# Nanobody edits against a DUF4224 domain-containing protein

The target is a DUF4224 domain-containing protein from Betaproteobacteria, and the binder is a nanobody.

Target sequence: MSSIRINKEELIELTGKQQTSAQVKWFKQHLNINIACDAKGPILNHAIYSELLKKQYGLIPEAPNAVKRPQVILRN

Starting nanobody sequence: QVQLVESGGGLVQAGGSLRLSCAASGYTSNINMMGWFRQAPGKEREGVAAMELILGITLYADSVKGRFTISRDKGKNTVYLQMDSLKPEDTATYYCAASSTPGFRRGDAQWGQGTQVTVSS

This is the structural model for those sequences.
Amino acid sequence: MSSIRINKEELIELTGKQQTSAQVKWFKQHLNINIACDAKGPILNHAIYSELLKKQYGLIPEAPNAVKRPQVILRN
Amino acid sequence: QVQLVESGGGLVQAGGSLRLSCAASGYTSNINMMGWFRQAPGKEREGVAAMELILGITLYADSVKGRFTISRDKGKNTVYLQMDSLKPEDTATYYCAASSTPGFRRGDAQWGQGTQVTVSS
């Protein structure tokens, strides 16, 4: 699959945000990634987005009984 | 809210095929992803296949890649799971899910009631 950049219009539709800074915040909030930007906004292609979705998909499913997500306390 | 209705489950011999359908109705305007999960008795629910609906991106668990195909009906909020080359280990209850956010984040997903798929050897 070729790696086509997700364009400005697609980013707006995907995130619901018009401004680059809001889009960056959206990616951090929903996909937990600090997305890099250039003059055209967030740098993201379809292949990278697919891998991010696959990573998040691997953390699902949540049980239909709405089991609360336990807090994870991590120490080195 | 979104309501999900699954169909297409059943009993099939190993090597056979089934096609599952999931129709979404109600307040469907903000669905970002729809997908399929499965749970066999005594096992944790696992993801099978999903589609991110804004860009049309499909995702598959490694165990079903090449055998299962997720698709959607343009103009309808319906996704399909074509399951080919079925194995006994595919036996499970299959659940449709829809989410307003990517990745089926907890608390954002709606779930169907499930449809049984049984693959006999």

Every structure and binding effect described here was computed; none was measured.

## Trial 1: I54V

The starting design is the first current lead. The swap is I54V, in CDR2 of the nanobody (residues are numbered sequentially along each chain, not by an antibody scheme). I54 packs against E13 and L14 of the target.

The mutant is predicted to bind about as well as the current lead, which stays in place. V54 still rests on E13 and L14, although the binder shifts a little and two framework residues, F37 and W111, lose their contact with the target's P61. Valine is only slightly smaller than isoleucine and just as nonpolar, which probably explains the small effect.

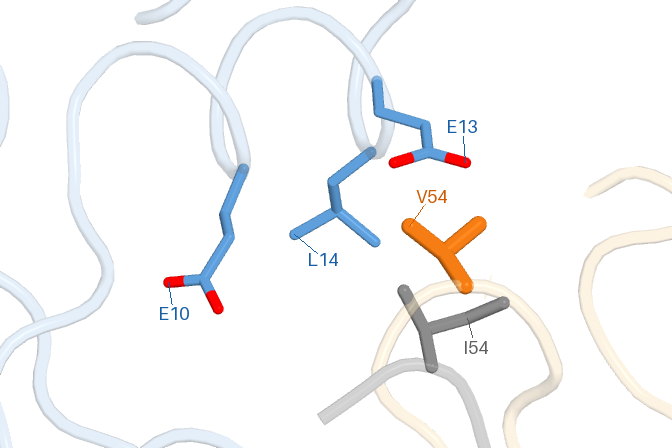
Close-up of I54V near target residues E10, E13 and L14, with the old side chain in gray, the new one in orange and the target's residues in blue. These views use one predicted model apiece and draw its polar contacts as dashes; the text counts only contacts that most of the models share.

## Trial 2: E52W

This swap puts tryptophan at position 52, also in CDR2. In the current lead, E52 lies against the target's Y49 and L53.

The mutant is far less likely to bind, by the model, and it is set aside. The prediction doesn't settle on a trustworthy arrangement of the two proteins, so there are no new contacts to interpret. The swap removes a negative charge and adds a great deal of bulk; either change could be responsible.

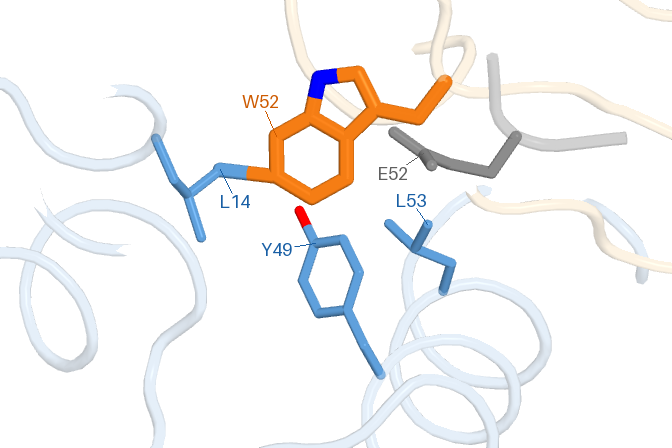
Close-up of E52W near target residues L14, Y49 and L53.

## Trial 3: N32L

Here a polar asparagine in CDR1 becomes leucine. N32 sits at the edge of the interface, with only slight contact to the target's L14.

The swap is predicted to boost binding, and N32L is carried forward in the new current lead. L32 now packs against both L14 and W26 of the target. The binder also shifts: E52 gains a hydrogen bond to Y49, K65 moves away from the like-charged K54, and R105 gives up its hydrogen bond to the backbone of H30. A nonpolar side chain likely suits the greasy surface of L14 and W26 better than asparagine does, though the shift may contribute too.

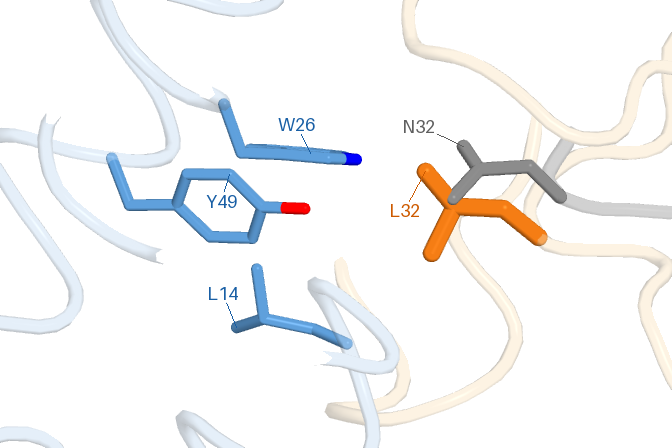
Close-up of N32L near target residues L14, W26 and Y49.

## Trial 4: T101R

The swap replaces a small threonine in CDR3 with a long, positively charged arginine. T101 packs against the target's H30.

No real change in affinity is expected, and the current lead stands. R101 keeps the contact with H30 and adds a hydrogen bond to it. Yet the binder moves, and L32 loses its packing on L14 while A50 and the binder's L59 lose theirs on Y57. P102 and R105 pick up contacts with Y57. The gains and losses may roughly cancel.

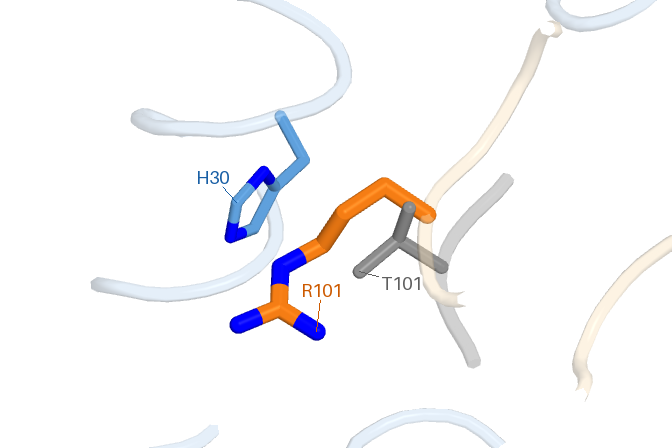
Close-up of T101R near target residue H30.

## Trial 5: E52D

Position 52 now receives aspartate, which keeps the negative charge on a shorter side chain. In the current lead, E52 hydrogen-bonds to Y49 and packs on Y49 and L53.

This swap is expected to hurt binding, and it is not kept. D52 still forms the hydrogen bond to Y49 and still touches L53, but its packing against Y49 is gone. Charge alone therefore seems not to be enough; the extra length of glutamate probably matters as well.

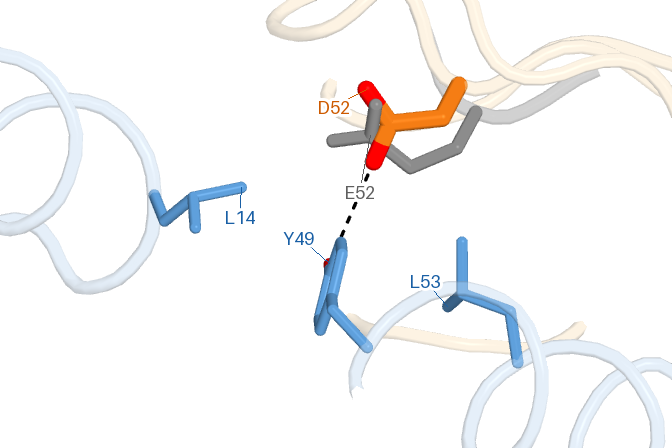
Close-up of E52D near target residues L14, Y49 and L53.

## Trial 6: L59S

L59 of the binder, near the end of CDR2, packs on L53, K54 and Y57 of the target. The swap puts a small, polar serine there.

The mutant is less likely to bind, by the model, so leucine remains. S59 makes only faint contact with Y57 and with the target's own L59. The binder shifts, and A50 and F104 both lose their packing on Y57. Serine is probably too small and too polar to replace leucine's nonpolar contact.

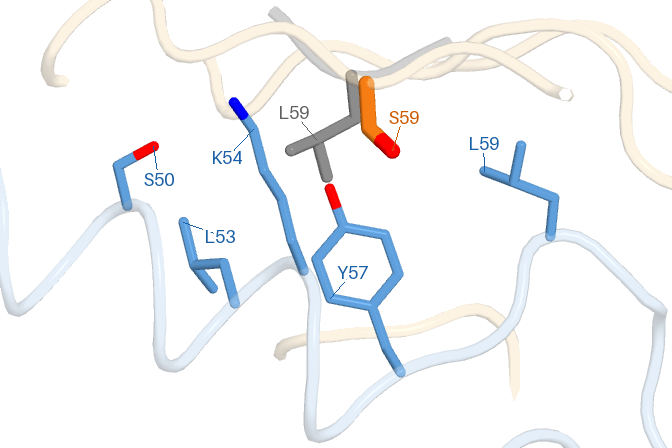
Close-up of L59S near target residues S50, L53, K54, Y57 and L59.

## Trial 7: G103N

Glycine 103 lies in CDR3, where it just grazes Q56 and Y57 of the target. The swap gives this position a polar side chain.

G103N is predicted to enhance affinity and joins N32L in the current lead. The contacts offer little explanation: N103 grazes H30 and Q56 as lightly as glycine grazed its neighbors, and the binder shifts slightly. The cause of the gain stays open.

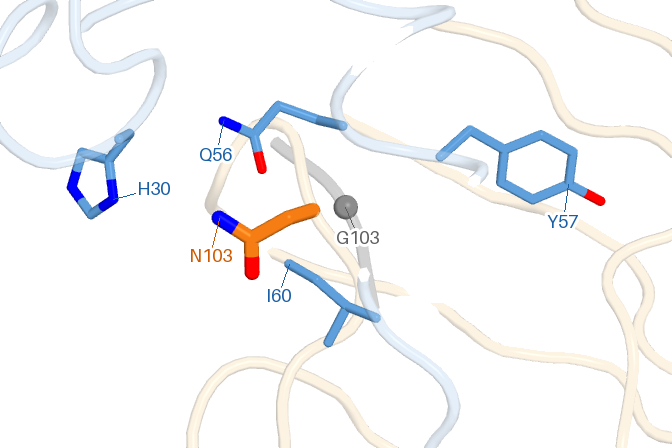
Close-up of G103N near target residues H30, Q56, Y57 and I60.

## Trial 8: F104P

The next CDR3 residue, F104, packs against the target's Y57. The swap exchanges its large aromatic ring for the smaller proline.

The mutant is more likely to bind, by the model. F104P is kept, and the current lead now carries N32L + G103N + F104P. P104 still packs on Y57, while the surroundings rearrange. M33 now reaches L53 and Y57, and the backbone of G35 hydrogen-bonds to Y57, in place of the backbone bonds from W36, V48 and A49. The smaller side chain may allow this closer fit around Y57, but the contacts can't prove it.

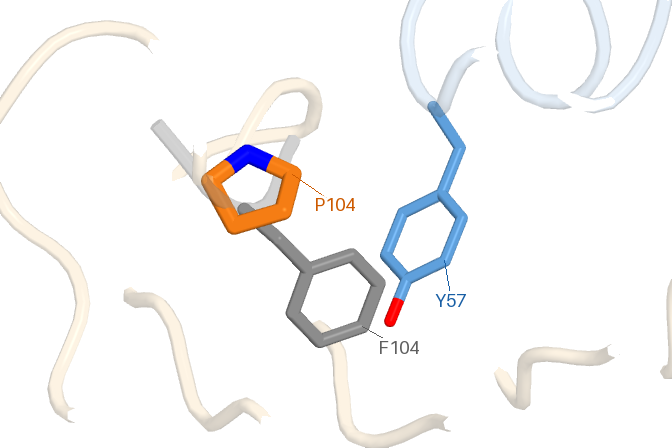
Close-up of F104P near target residue Y57.

## Trial 9: I54V

Valine is placed at position 54 again, this time in a binder that carries three other changes. I54 still packs on the target's E13 and L14.

Affinity is predicted to hold steady, and the current lead is unchanged. V54 touches the same two residues. As before, the likely reason is that the two side chains are so similar in size and polarity.

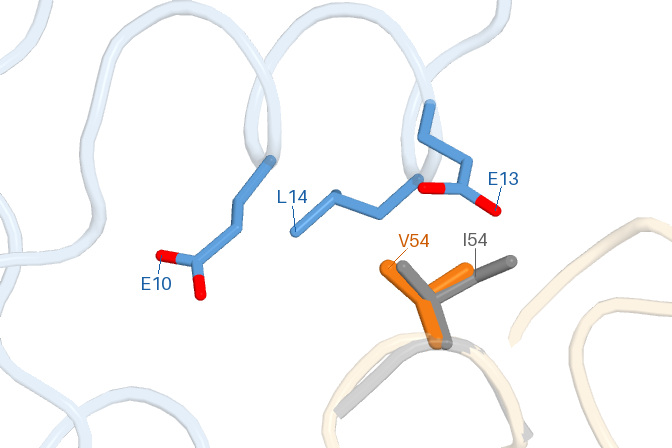
Close-up of I54V in the later binder, near target residues E10, E13 and L14.

## Trial 10: L55I

L55 sits in the middle of CDR2 and packs on I6, E10, H46 and Y49 of the target. The swap to isoleucine changes the side chain's shape but not its size.

The model expects neither help nor harm, so leucine stays. I55 keeps all four contacts and adds one with L14. Similar bulk and the same nonpolar character probably make the two interchangeable here.

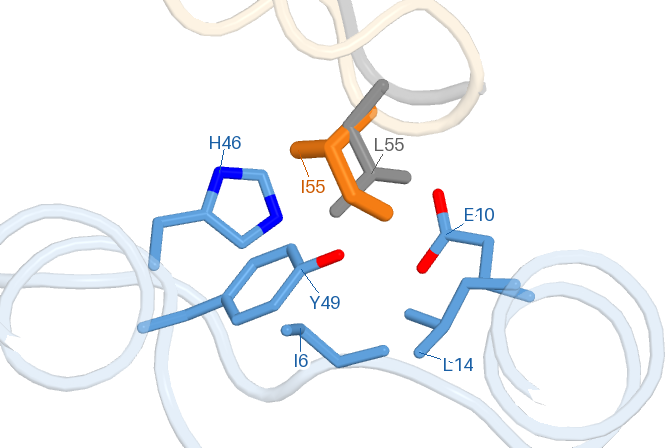
Close-up of L55I near target residues I6, E10, L14, H46 and Y49.

## Trial 11: E52W

Tryptophan returns to position 52, now in the improved binder. E52 hydrogen-bonds to Y49 and packs on Y49 and L53.

The swap is predicted to diminish binding severely, and E52 is retained. Once more, the model finds no arrangement it can trust. Losing the charge, adding the bulk or both may be to blame.

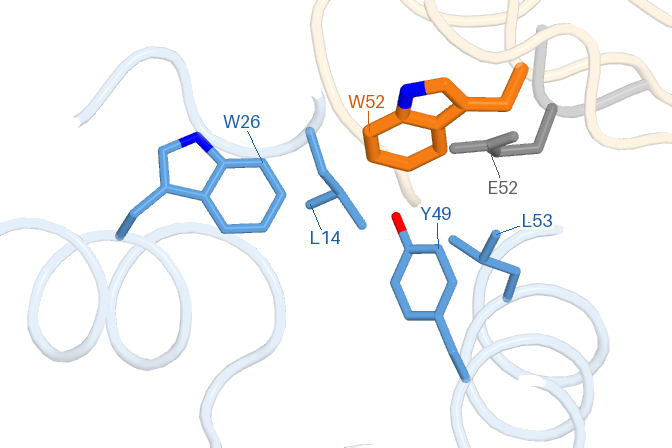
Close-up of E52W in the later binder, near target residues L14, W26, Y49 and L53.

## Trial 12: T101V

This swap trades threonine's hydroxyl for a methyl group at nearly the same size. T101 packs on the target's H30.

The mutant is expected to bind about equally well, and the current lead stays. V101 packs on H30 just as threonine did, which suggests that the hydroxyl contributes little.

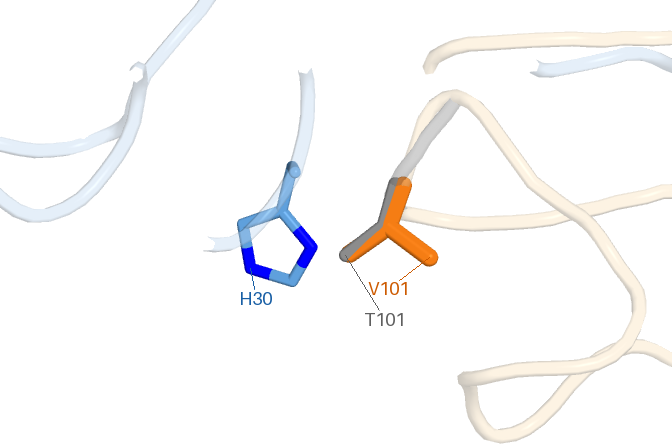
Close-up of T101V near target residue H30.

## Trial 13: I54Y

Position 54 now takes tyrosine, which is larger, aromatic and carries a hydroxyl. I54 packs on E13 and L14.

The swap is expected to reduce affinity and is dropped. Y54 lies against E10 and E13 but no longer packs on L14. The larger side chain probably fits less well beside that leucine than isoleucine or valine does.

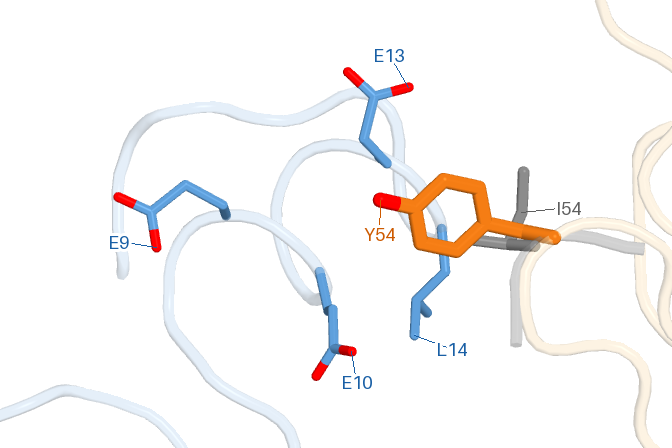
Close-up of I54Y near target residues E9, E10, E13 and L14.

## Trial 14: L59P

In the current lead, the binder's L59 packs on S50, L53, K54 and L59 of the target. The swap puts proline in its place.

By the model, binding is about as likely as before, and leucine is kept. P59 holds on to K54 and the target's L59 but loses S50 and L53. I57 gains contact with L53, while E52 loses its hydrogen bond to Y49. Proline, unlike serine, is nonpolar, which may be why it is tolerated.

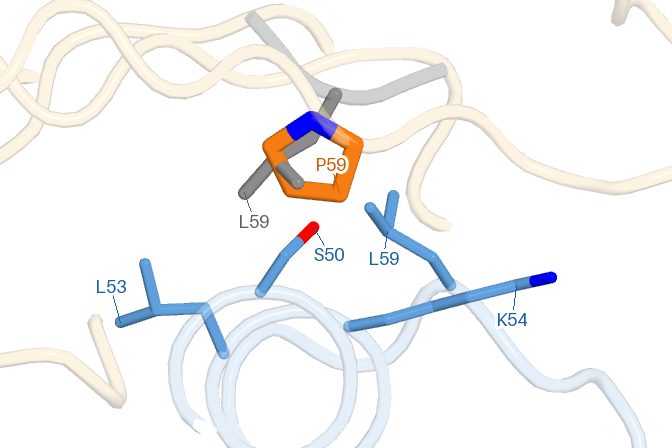
Close-up of L59P near target residues S50, L53, K54 and L59.

## Trial 15: L55V

Valine, one carbon shorter than leucine, goes in at position 55. L55 packs on I6, E10, H46 and Y49.

No clear shift in affinity is predicted, so the current lead holds. V55 keeps I6, H46 and Y49 and gives up only E10. The nonpolar contact that remains appears to be sufficient.

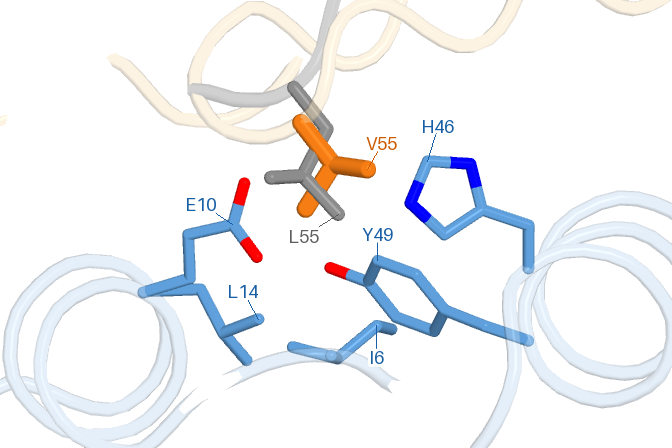
Close-up of L55V near target residues I6, E10, L14, H46 and Y49.

## Trial 16: A97F

A97 is a small residue at the start of CDR3 that lightly touches the target's Y57. The swap puts a large aromatic ring there.

The mutant is predicted to bind less well, and alanine stays. F97 does pack on Y57, and P104 gains contact with Q56. In exchange, M33 loses L53, the backbone of G35 loses its hydrogen bond to Y57, and the binder's L59 loses S50. The added bulk probably disturbs neighbors that already fit around Y57.

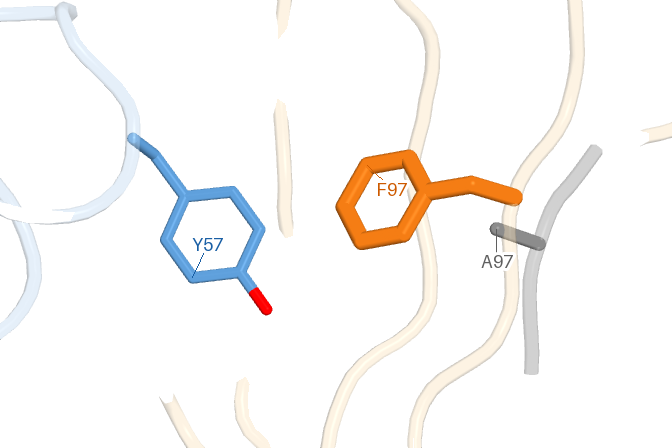
Close-up of A97F near target residue Y57.

## The final design

The best design is the starting nanobody with N32L + G103N + F104P. It is predicted to bind far better than the start, and its modelled interface is confident.

Final nanobody sequence: QVQLVESGGGLVQAGGSLRLSCAASGYTSNILMMGWFRQAPGKEREGVAAMELILGITLYADSVKGRFTISRDKGKNTVYLQMDSLKPEDTATYYCAASSTPNPRRGDAQWGQGTQVTVSS

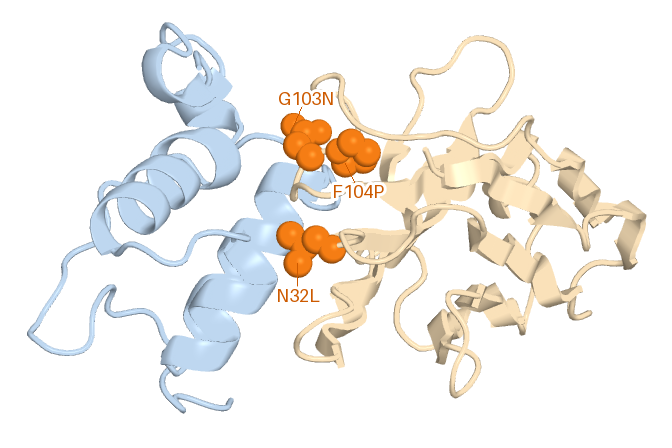
The whole final complex, with the target in pale blue, the binder in pale orange and the side chains that differ from the start as orange spheres.

## What this target wants from a binder

The predictions favor a nonpolar surface with a few well-placed polar contacts. Position 32 does better with leucine, which meets L14 and W26, than with asparagine. Position 54 accepts isoleucine or valine beside L14, but not the larger tyrosine. Position 55 tolerates leucine, isoleucine or valine against I6, H46 and Y49. Position 59 accepts leucine or proline, while small, polar serine is expected to cost affinity.

Position 52 is the most demanding. Glutamate suits Y49 and L53, aspartate is predicted to be weaker, and tryptophan should be avoided. Position 101 is forgiving: threonine, valine and arginine all reach H30 with similar predicted results.

Around Y57, the model prefers modest side chains: proline over phenylalanine at 104, and alanine over phenylalanine at 97. Asparagine is favored over glycine at 103. In the final model, its side chain hydrogen-bonds to the backbone of Q56, but that bond was absent when the swap was first made, so it can't be given credit for the gain.